Designing a nanobody against a molybdopterin synthase sulfur carrier subunit

The target, the sulfur carrier subunit of molybdopterin synthase from Aliicoccus persicus: MKVLLFAGLKQKVGREFIDIPVEQSLEVSALRENIEEIAPTLNGEVYMVAVNENFVRADYRVQKEDTVALIPPVSGG

The starting binder, a nanobody (VHH): QVQLVESGGGLVQAGGSLRLSCAASGSIIGDNFVGWYRQAPGKQRELVAAIHGESFKVYADSVKGRFTLSRDNAKNTVYLQMNSLKPEDTAVYYCNVDSDDDYWGQGTQVTVSS

Predicted structure:
């Protein structure tokens, strides 16, 4: 599963995306843990998870075929 | 230097429609993340909608079904069609393009009267 990183999250990780192995499905809470294990610079960061045009909560189940992105809720300006 | 110009804001009655435009002076829209954010007085700037590439779009729950993103790559412009506007939508709306550098417009005011 490719997880896209946008805005300041891309800069903090230094990558445009993170590859997360998902066999079938995964709760967003578990996905966040896997992401932050791979990219520790995201620990403590506030970000929203977008799946298939929707922002989702921690108990949403992501399918391996889903389009996933991390988006900060507030951007500097 | 690339510049972003938001336009299309104004005063509208509740239930009305507005279309915001974010026009870029360079060819940076089609390959990059483009987000619409809004900031009401005394609140933090919040993401309203975002588009990346040809197929990725996302909308905040508060606007989904009422707001629609589109783009015109020939004009290097992203549009936010806002229908069924509510007083709660009153804010300054900002366009953001996330490329190698972070680009922001100056914002356009949207005011929805009850």
């Amino acid at each position: 599963m490719k997880v896209l990183l946008f805005a300041g999250l891309k800069q903090k990780v230094g990558r445009e995306f993170i590859d997360i192995p998902v066999e079938q499905s995964l709760e967003v809470s578990a996905l966040r843990e896997n992401i932050e294990e791979i990219a520790p610079t995201l620990n403590g960061e506030v970000y929203m998870v977008a799946v298939n045009e929707n922002f989702v909560r921690a108990d949403y189940r992501v399918q391996k075929e889903d389009t996933v992105a991390l988006i900060p809720p507030v951007s500097g300006g | 230097q690339v510049q972003l110009v938001e336009s299309g804001g104004g005063l509208v009655q509740a239930g009305g429609s507005l279309r915001l435009s974010c026009a870029a002076s360079g060819s940076i829209i089609g390959d990059n993340f483009v987000g619409w954010y809004r900031q009401a007085p005394g609140k933090q700037r919040e993401l309203v909608a975002a588009i990346h590439g040809e197929s990725f779009k996302v909308y905040a729950d508060s606007v989904k079904g009422r707001f629609t993103l589109s783009r015109d790559n020939a004009k290097n412009t992203v549009y936010l069609q806002m229908n069924s506007l509510k007083p709660e939508d009153t804010a300054v709306y900002y366009c953001n393009v996330d490329s190698d550098d972070d680009y922001w417009g100056q914002g356009t005011q949207v005011t929805v009267s009850s």

The site on the target spans the loop at Phe6 and Ala7, the helix at Lys10, a hydrophobic strand surface (Met48, Ala50, Ala69, Ile71), the loop around Glu53 and Phe55, and the C-terminal tail at Val74 and Ser75. Numbering is sequential along each chain and follows no antibody scheme. Every structure and binding effect described here is computed rather than measured.

Step 1. Q: The binder's CDR2 Phe56 rests against target Phe6, Thr67 and Ala69. Does F56T tend to improve or spoil predicted binding? A: It tends to spoil it. No reliable pose emerges, perhaps because a small, polar threonine cannot cover this largely hydrophobic patch. The starting design remains the current lead.

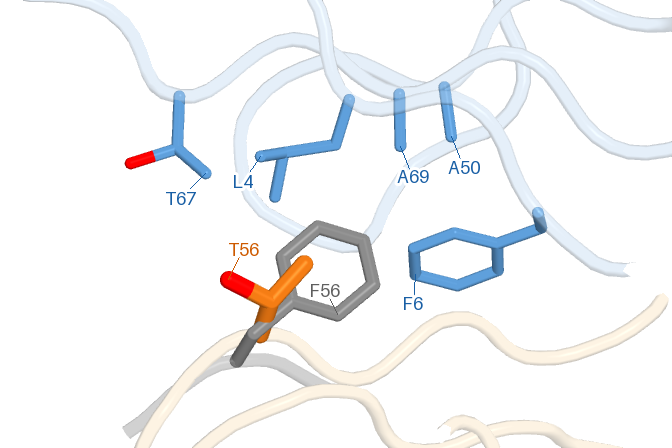
F56T near target Phe6, Thr67 and Ala69, with the old side chain gray, the new one orange and target residues blue. Throughout, dashed lines are the polar contacts of just the one model drawn; some don't hold up in repeat predictions, and the text doesn't count them.

Step 2. Q: F56I puts isoleucine in place of the same binder ring over target Phe6, Thr67 and Ala69. Does it impair predicted binding? A: Yes, it does, and the edit is dropped. The pose is again uncertain, suggesting that hydrophobicity alone cannot replace a broad aromatic face.

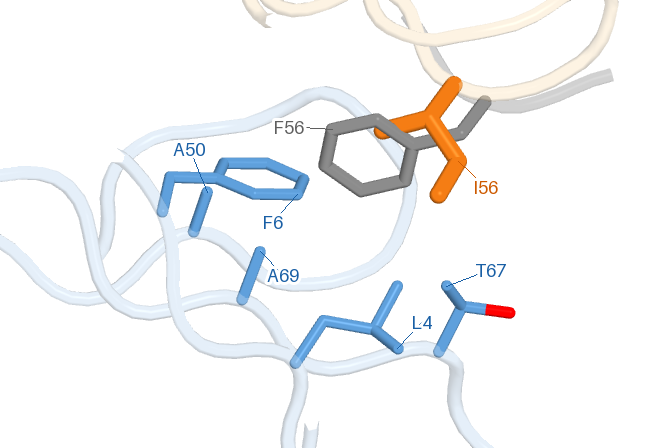
F56I beside target Phe6, Thr67 and Ala69.

Step 3. Q: The binder's CDR2 Tyr59 hydrogen-bonds to target Glu53, backbone to backbone. How would you characterise the impact of Y59I on the bound state? A: The modelled bound state is destabilised, so Tyr59 stays. The binder cannot be placed with confidence. A backbone bond needs no particular side chain, so the ring may help by holding this segment in shape.

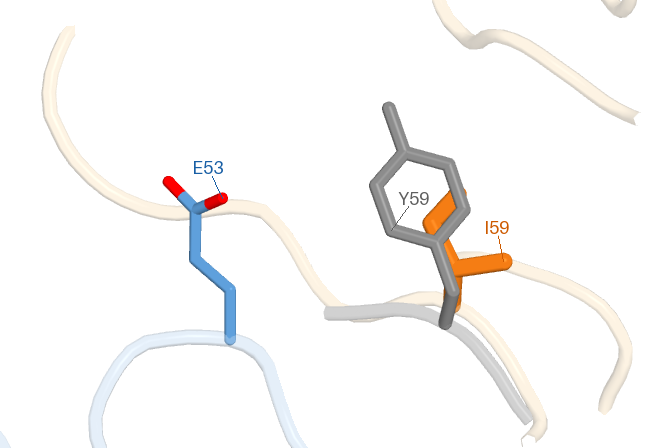
Y59I beside target Glu53.

Step 4. Q: The binder's CDR2 Val58 sits among target Ala50, Glu53, Asn54 and Phe55. Is binding lost with V58Y? A: Yes, predicted binding declines, and the edit is discarded. No dependable pose is found; tyrosine is probably too bulky for this space.

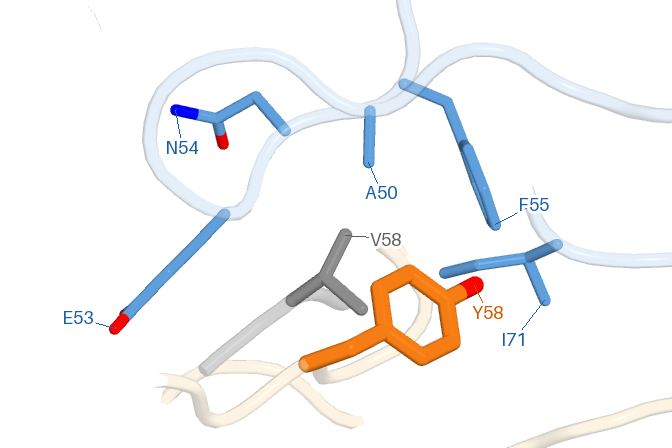
V58Y among target Ala50, Glu53, Asn54 and Phe55.

Step 5. Q: The binder's CDR1 Ile29 has no lasting contact with the target. Does I29S tend to improve or spoil predicted binding? A: It improves it greatly, and this design becomes the current lead. Ser29 makes no lasting contact either, but the pose shifts. Binder Phe33 trades target Ile71 for Leu4, binder Arg45 reaches target Val74, and binder Asp31 nears the like-charged target Glu16. Binder Tyr37 and Leu47 leave target Ser75 and Met48, respectively. These contacts do not readily explain the gain; serine may alter how CDR1 folds.

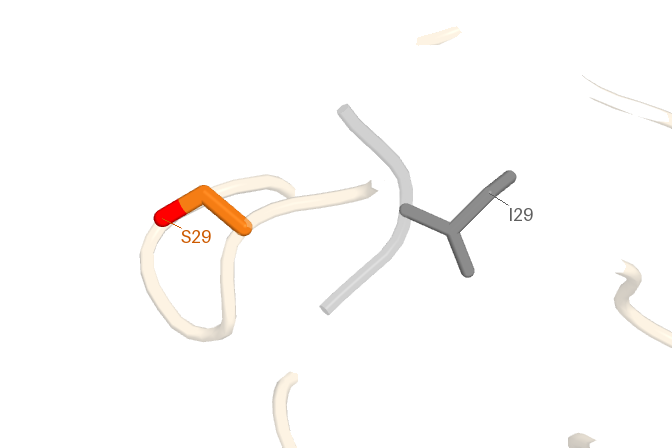
I29S, with the old binder laid onto the new pose and no target residue close enough to draw.

Step 6. Q: Binder Val58 touches target Ala50, Glu53, Asn54 and Phe55, while CDR3 Asp102 has no regular partner. Does V58A+D102E impair predicted binding? A: Yes, it is impaired, and neither edit is kept. Binder Ala58 retains only target Glu53 and Phe55, and Glu102 finds no partner. The pose shifts, returning binder Phe33 to target Ile71 and taking binder Arg45 off target Val74. Lost packing may contribute, but this step cannot separate the edits.

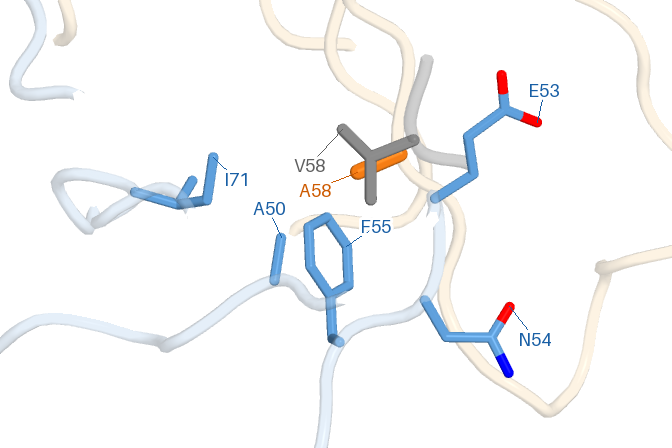
V58A among target Ala50, Glu53, Asn54 and Phe55.

Step 7. Q: In the current lead, CDR2 Lys57 only grazes target Glu53. What is the impact of K57R on the bound state? A: It is predicted to be destabilised, so Lys57 stays. Binder Arg57 lies against target Glu53, and their backbones hydrogen-bond. That looks favorable, so the contacts leave the decline unexplained.

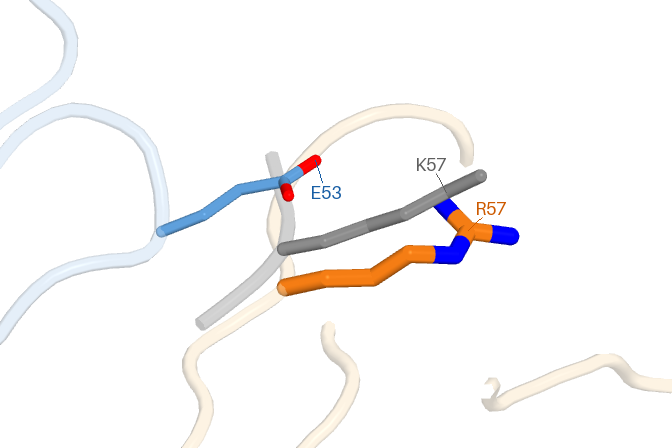
K57R beside target Glu53.

Step 8. Q: The binder's CDR3 Asp98 touches target Phe6 and Ala7, hydrogen-bonds to the Ala7 backbone and forms a salt bridge with target Lys10. Is binding lost with D98V? A: Yes, predicted binding declines sharply, and the edit is dropped. No convincing pose remains, plausibly because valine's side chain cannot hydrogen-bond to the nearby target backbone.

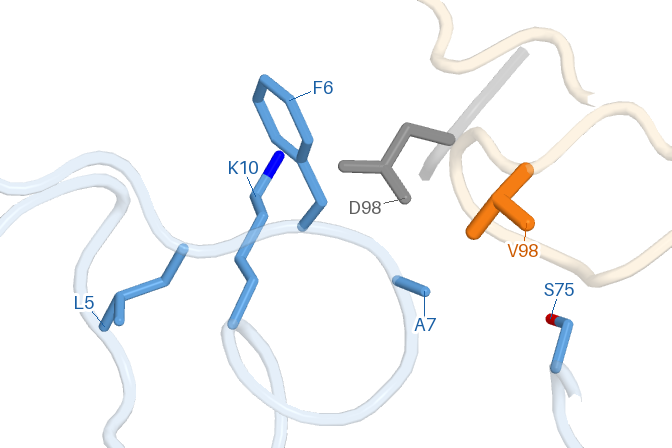
D98V near target Phe6, Ala7 and Lys10.

Step 9. Q: Binder Asp98 engages target Phe6, Ala7 and Lys10, while binder Asp102 has no steady contact. Does D98Q+D102E tend to improve or spoil predicted binding? A: It tends to improve it, and both edits enter the current lead. In a shifted pose, binder Gln98 touches target Ala7 and Pro72 and hydrogen-bonds to the Pro73 backbone. Binder Glu102 lies against target Val74 and Ser75, hydrogen-bonding to the serine's backbone and side chain. Binder Asp31 leaves target Glu16 and takes over the salt bridge to Lys10, while binder Phe33 moves onto target Ile71 and Pro72. The longer polar side chains seem to reach the tail together, though neither edit can be credited alone.

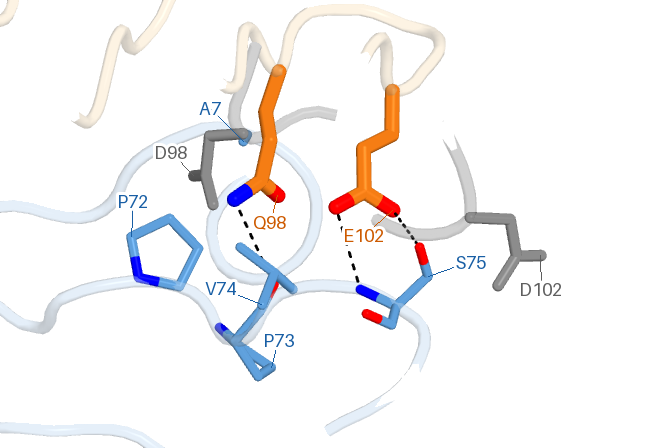
D98Q+D102E near target Ala7 and Pro72 to Ser75, with the old binder laid onto the new pose.

Step 10. Q: The binder's CDR1 Asp31 pairs with target Lys10, and its Gln98 contacts target Ala7, Pro72 and Pro73. Does D31Q+Q98R impair predicted binding? A: Yes, severely, and both edits are discarded. The binder has no trustworthy placement. Losing the salt bridge could be responsible, as could adding a bulky positive side chain.

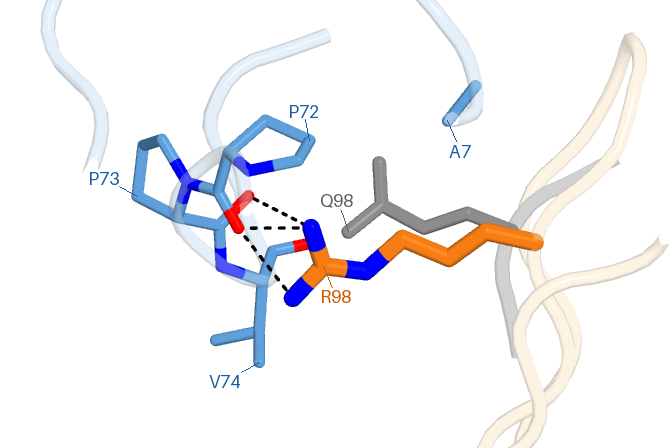
Q98R near target Ala7, Pro72, Pro73 and Val74.

Step 11. Q: Binder Glu102 touches target Val74 and hydrogen-bonds to Ser75. How would you characterise the impact of E102S on the bound state? A: The computed bound state is strongly destabilised, so Glu102 stays. No reliable pose survives. Serine is uncharged and probably too short to reach the tail, which suggests that glutamate matters in this arrangement.

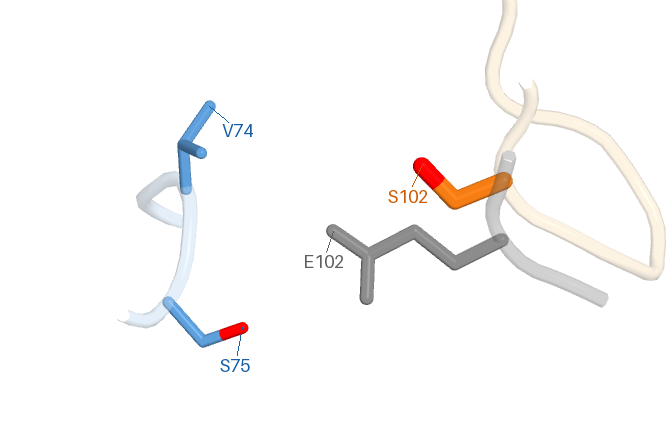
E102S beside target Val74 and Ser75.

Step 12. Q: Binder Val58 still sits among target Ala50, Glu53, Asn54 and Phe55. Is binding lost with V58A alone? A: No, predicted binding is gained, and the edit joins the current lead. Binder Ala58 keeps only target Glu53 and Phe55, but binder Leu47, Ala50 and Phe56 gain contact with target Met48, Phe55 and Ala50, respectively. A smaller side chain may let its neighbours settle closer. The contrast with step 6 suggests that this depends on the pose adopted with Gln98 present.

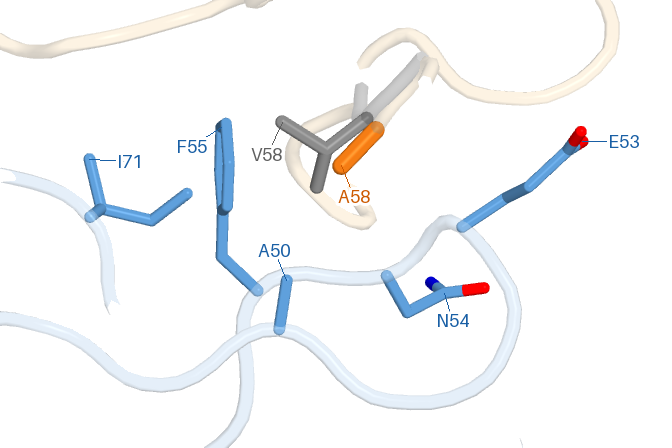
V58A surrounded by target Ala50, Glu53, Asn54 and Phe55.

Step 13. Q: Binder Lys57 just brushes target Glu53. Does K57R tend to improve or spoil predicted binding in the current lead? A: It seems to do neither, and is not kept. Arginine also just brushes Glu53, so swapping one positive residue for another probably changes little here.

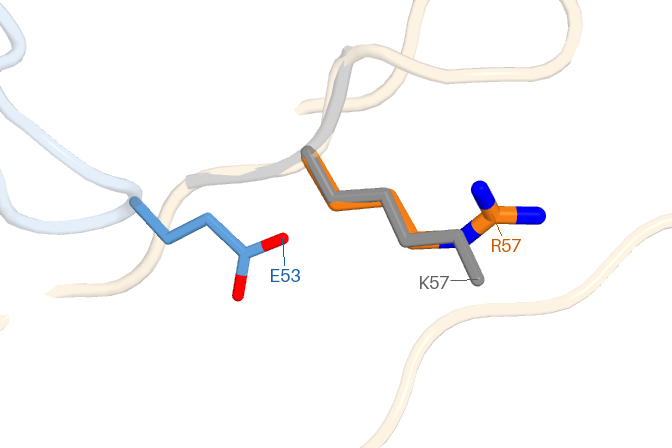
K57R next to target Glu53.

Step 14. Q: Binder Phe56 now covers target Phe6, Ala50, Ala69 and Ile71. Does F56D impair predicted binding? A: Yes, greatly, so Phe56 stays. The pose becomes uncertain, probably because aspartate removes the ring and brings a charge onto a hydrophobic surface.

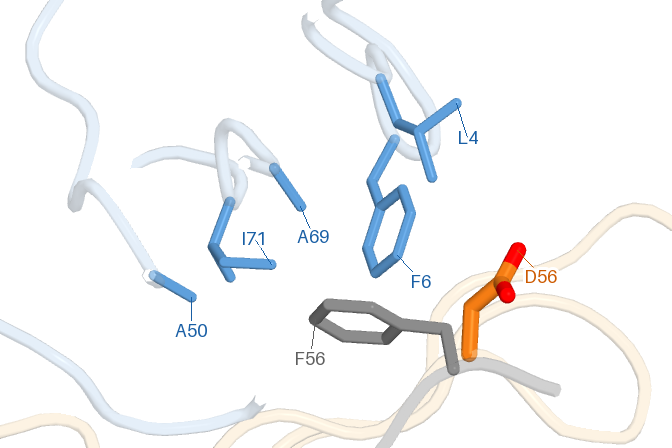
F56D near target Phe6, Ala50, Ala69 and Ile71.

Step 15. Q: The backbone of binder Tyr59 now hydrogen-bonds to those of target Glu53 and Phe55. How does Y59F affect the bound state? A: The modelled bound state is essentially unaltered, and the current lead stands. Phenylalanine keeps the same backbone bonds. Together with step 3, this suggests that the ring matters more than the hydroxyl.

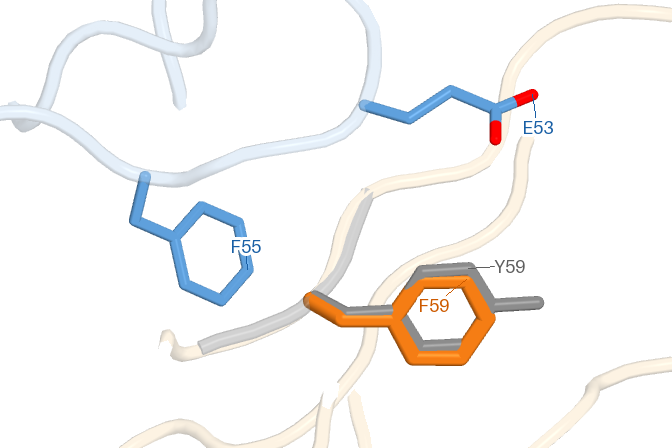
Y59F beside target Glu53 and Phe55.

Step 16. Q: The binder's CDR3 Ser99 makes glancing contact with target Ala7 and Gln11. Is binding lost with S99A? A: No, predicted binding is preserved at about the same level, and the edit is not adopted. Alanine only grazes target Gln11, so the serine hydroxyl appears to contribute little.

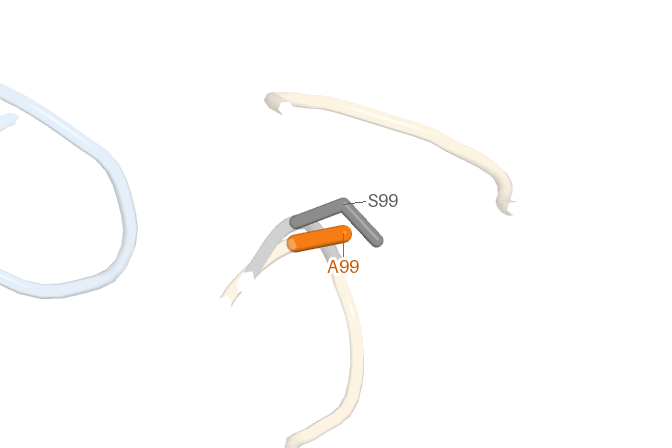
S99A, with no target residue close enough to draw.

The best design overall carries I29S+V58A+D98Q+D102E. It has a confidently modelled interface and is predicted to bind far better than the starting design.

Its sequence: QVQLVESGGGLVQAGGSLRLSCAASGSISGDNFVGWYRQAPGKQRELVAAIHGESFKAYADSVKGRFTLSRDNAKNTVYLQMNSLKPEDTAVYYCNVQSDDEYWGQGTQVTVSS

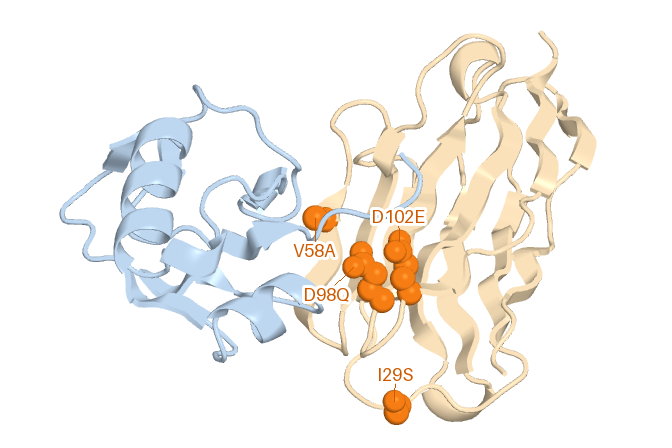
The whole final complex, with the target pale blue, the binder pale orange and side chains that differ from the start as orange spheres.

The predictions favor a binder that covers the target's hydrophobic surface around Phe6 and Ile71 with aromatic rings, here binder Phe56 and Phe33. They also favor an aromatic residue at binder position 59, whose backbone pairs with target Glu53 and Phe55, and a small one at 58, with alanine preferred once Gln98 and Glu102 are present. Those long, polar CDR3 side chains hydrogen-bond to the target's tail, while binder framework residues Tyr37 and Trp104 rest against target Val74. In CDR1, serine is favored over isoleucine at 29, apparently indirectly, and Asp31 complements target Lys10, though it is never tested alone.

On the binder, the predictions argue against smaller or charged replacements at 56, bulk at 58, isoleucine at 59, valine at 98, a short serine at 102 and the combination D31Q+Q98R. Arginine at 57 and alanine at 99 offer no predicted benefit.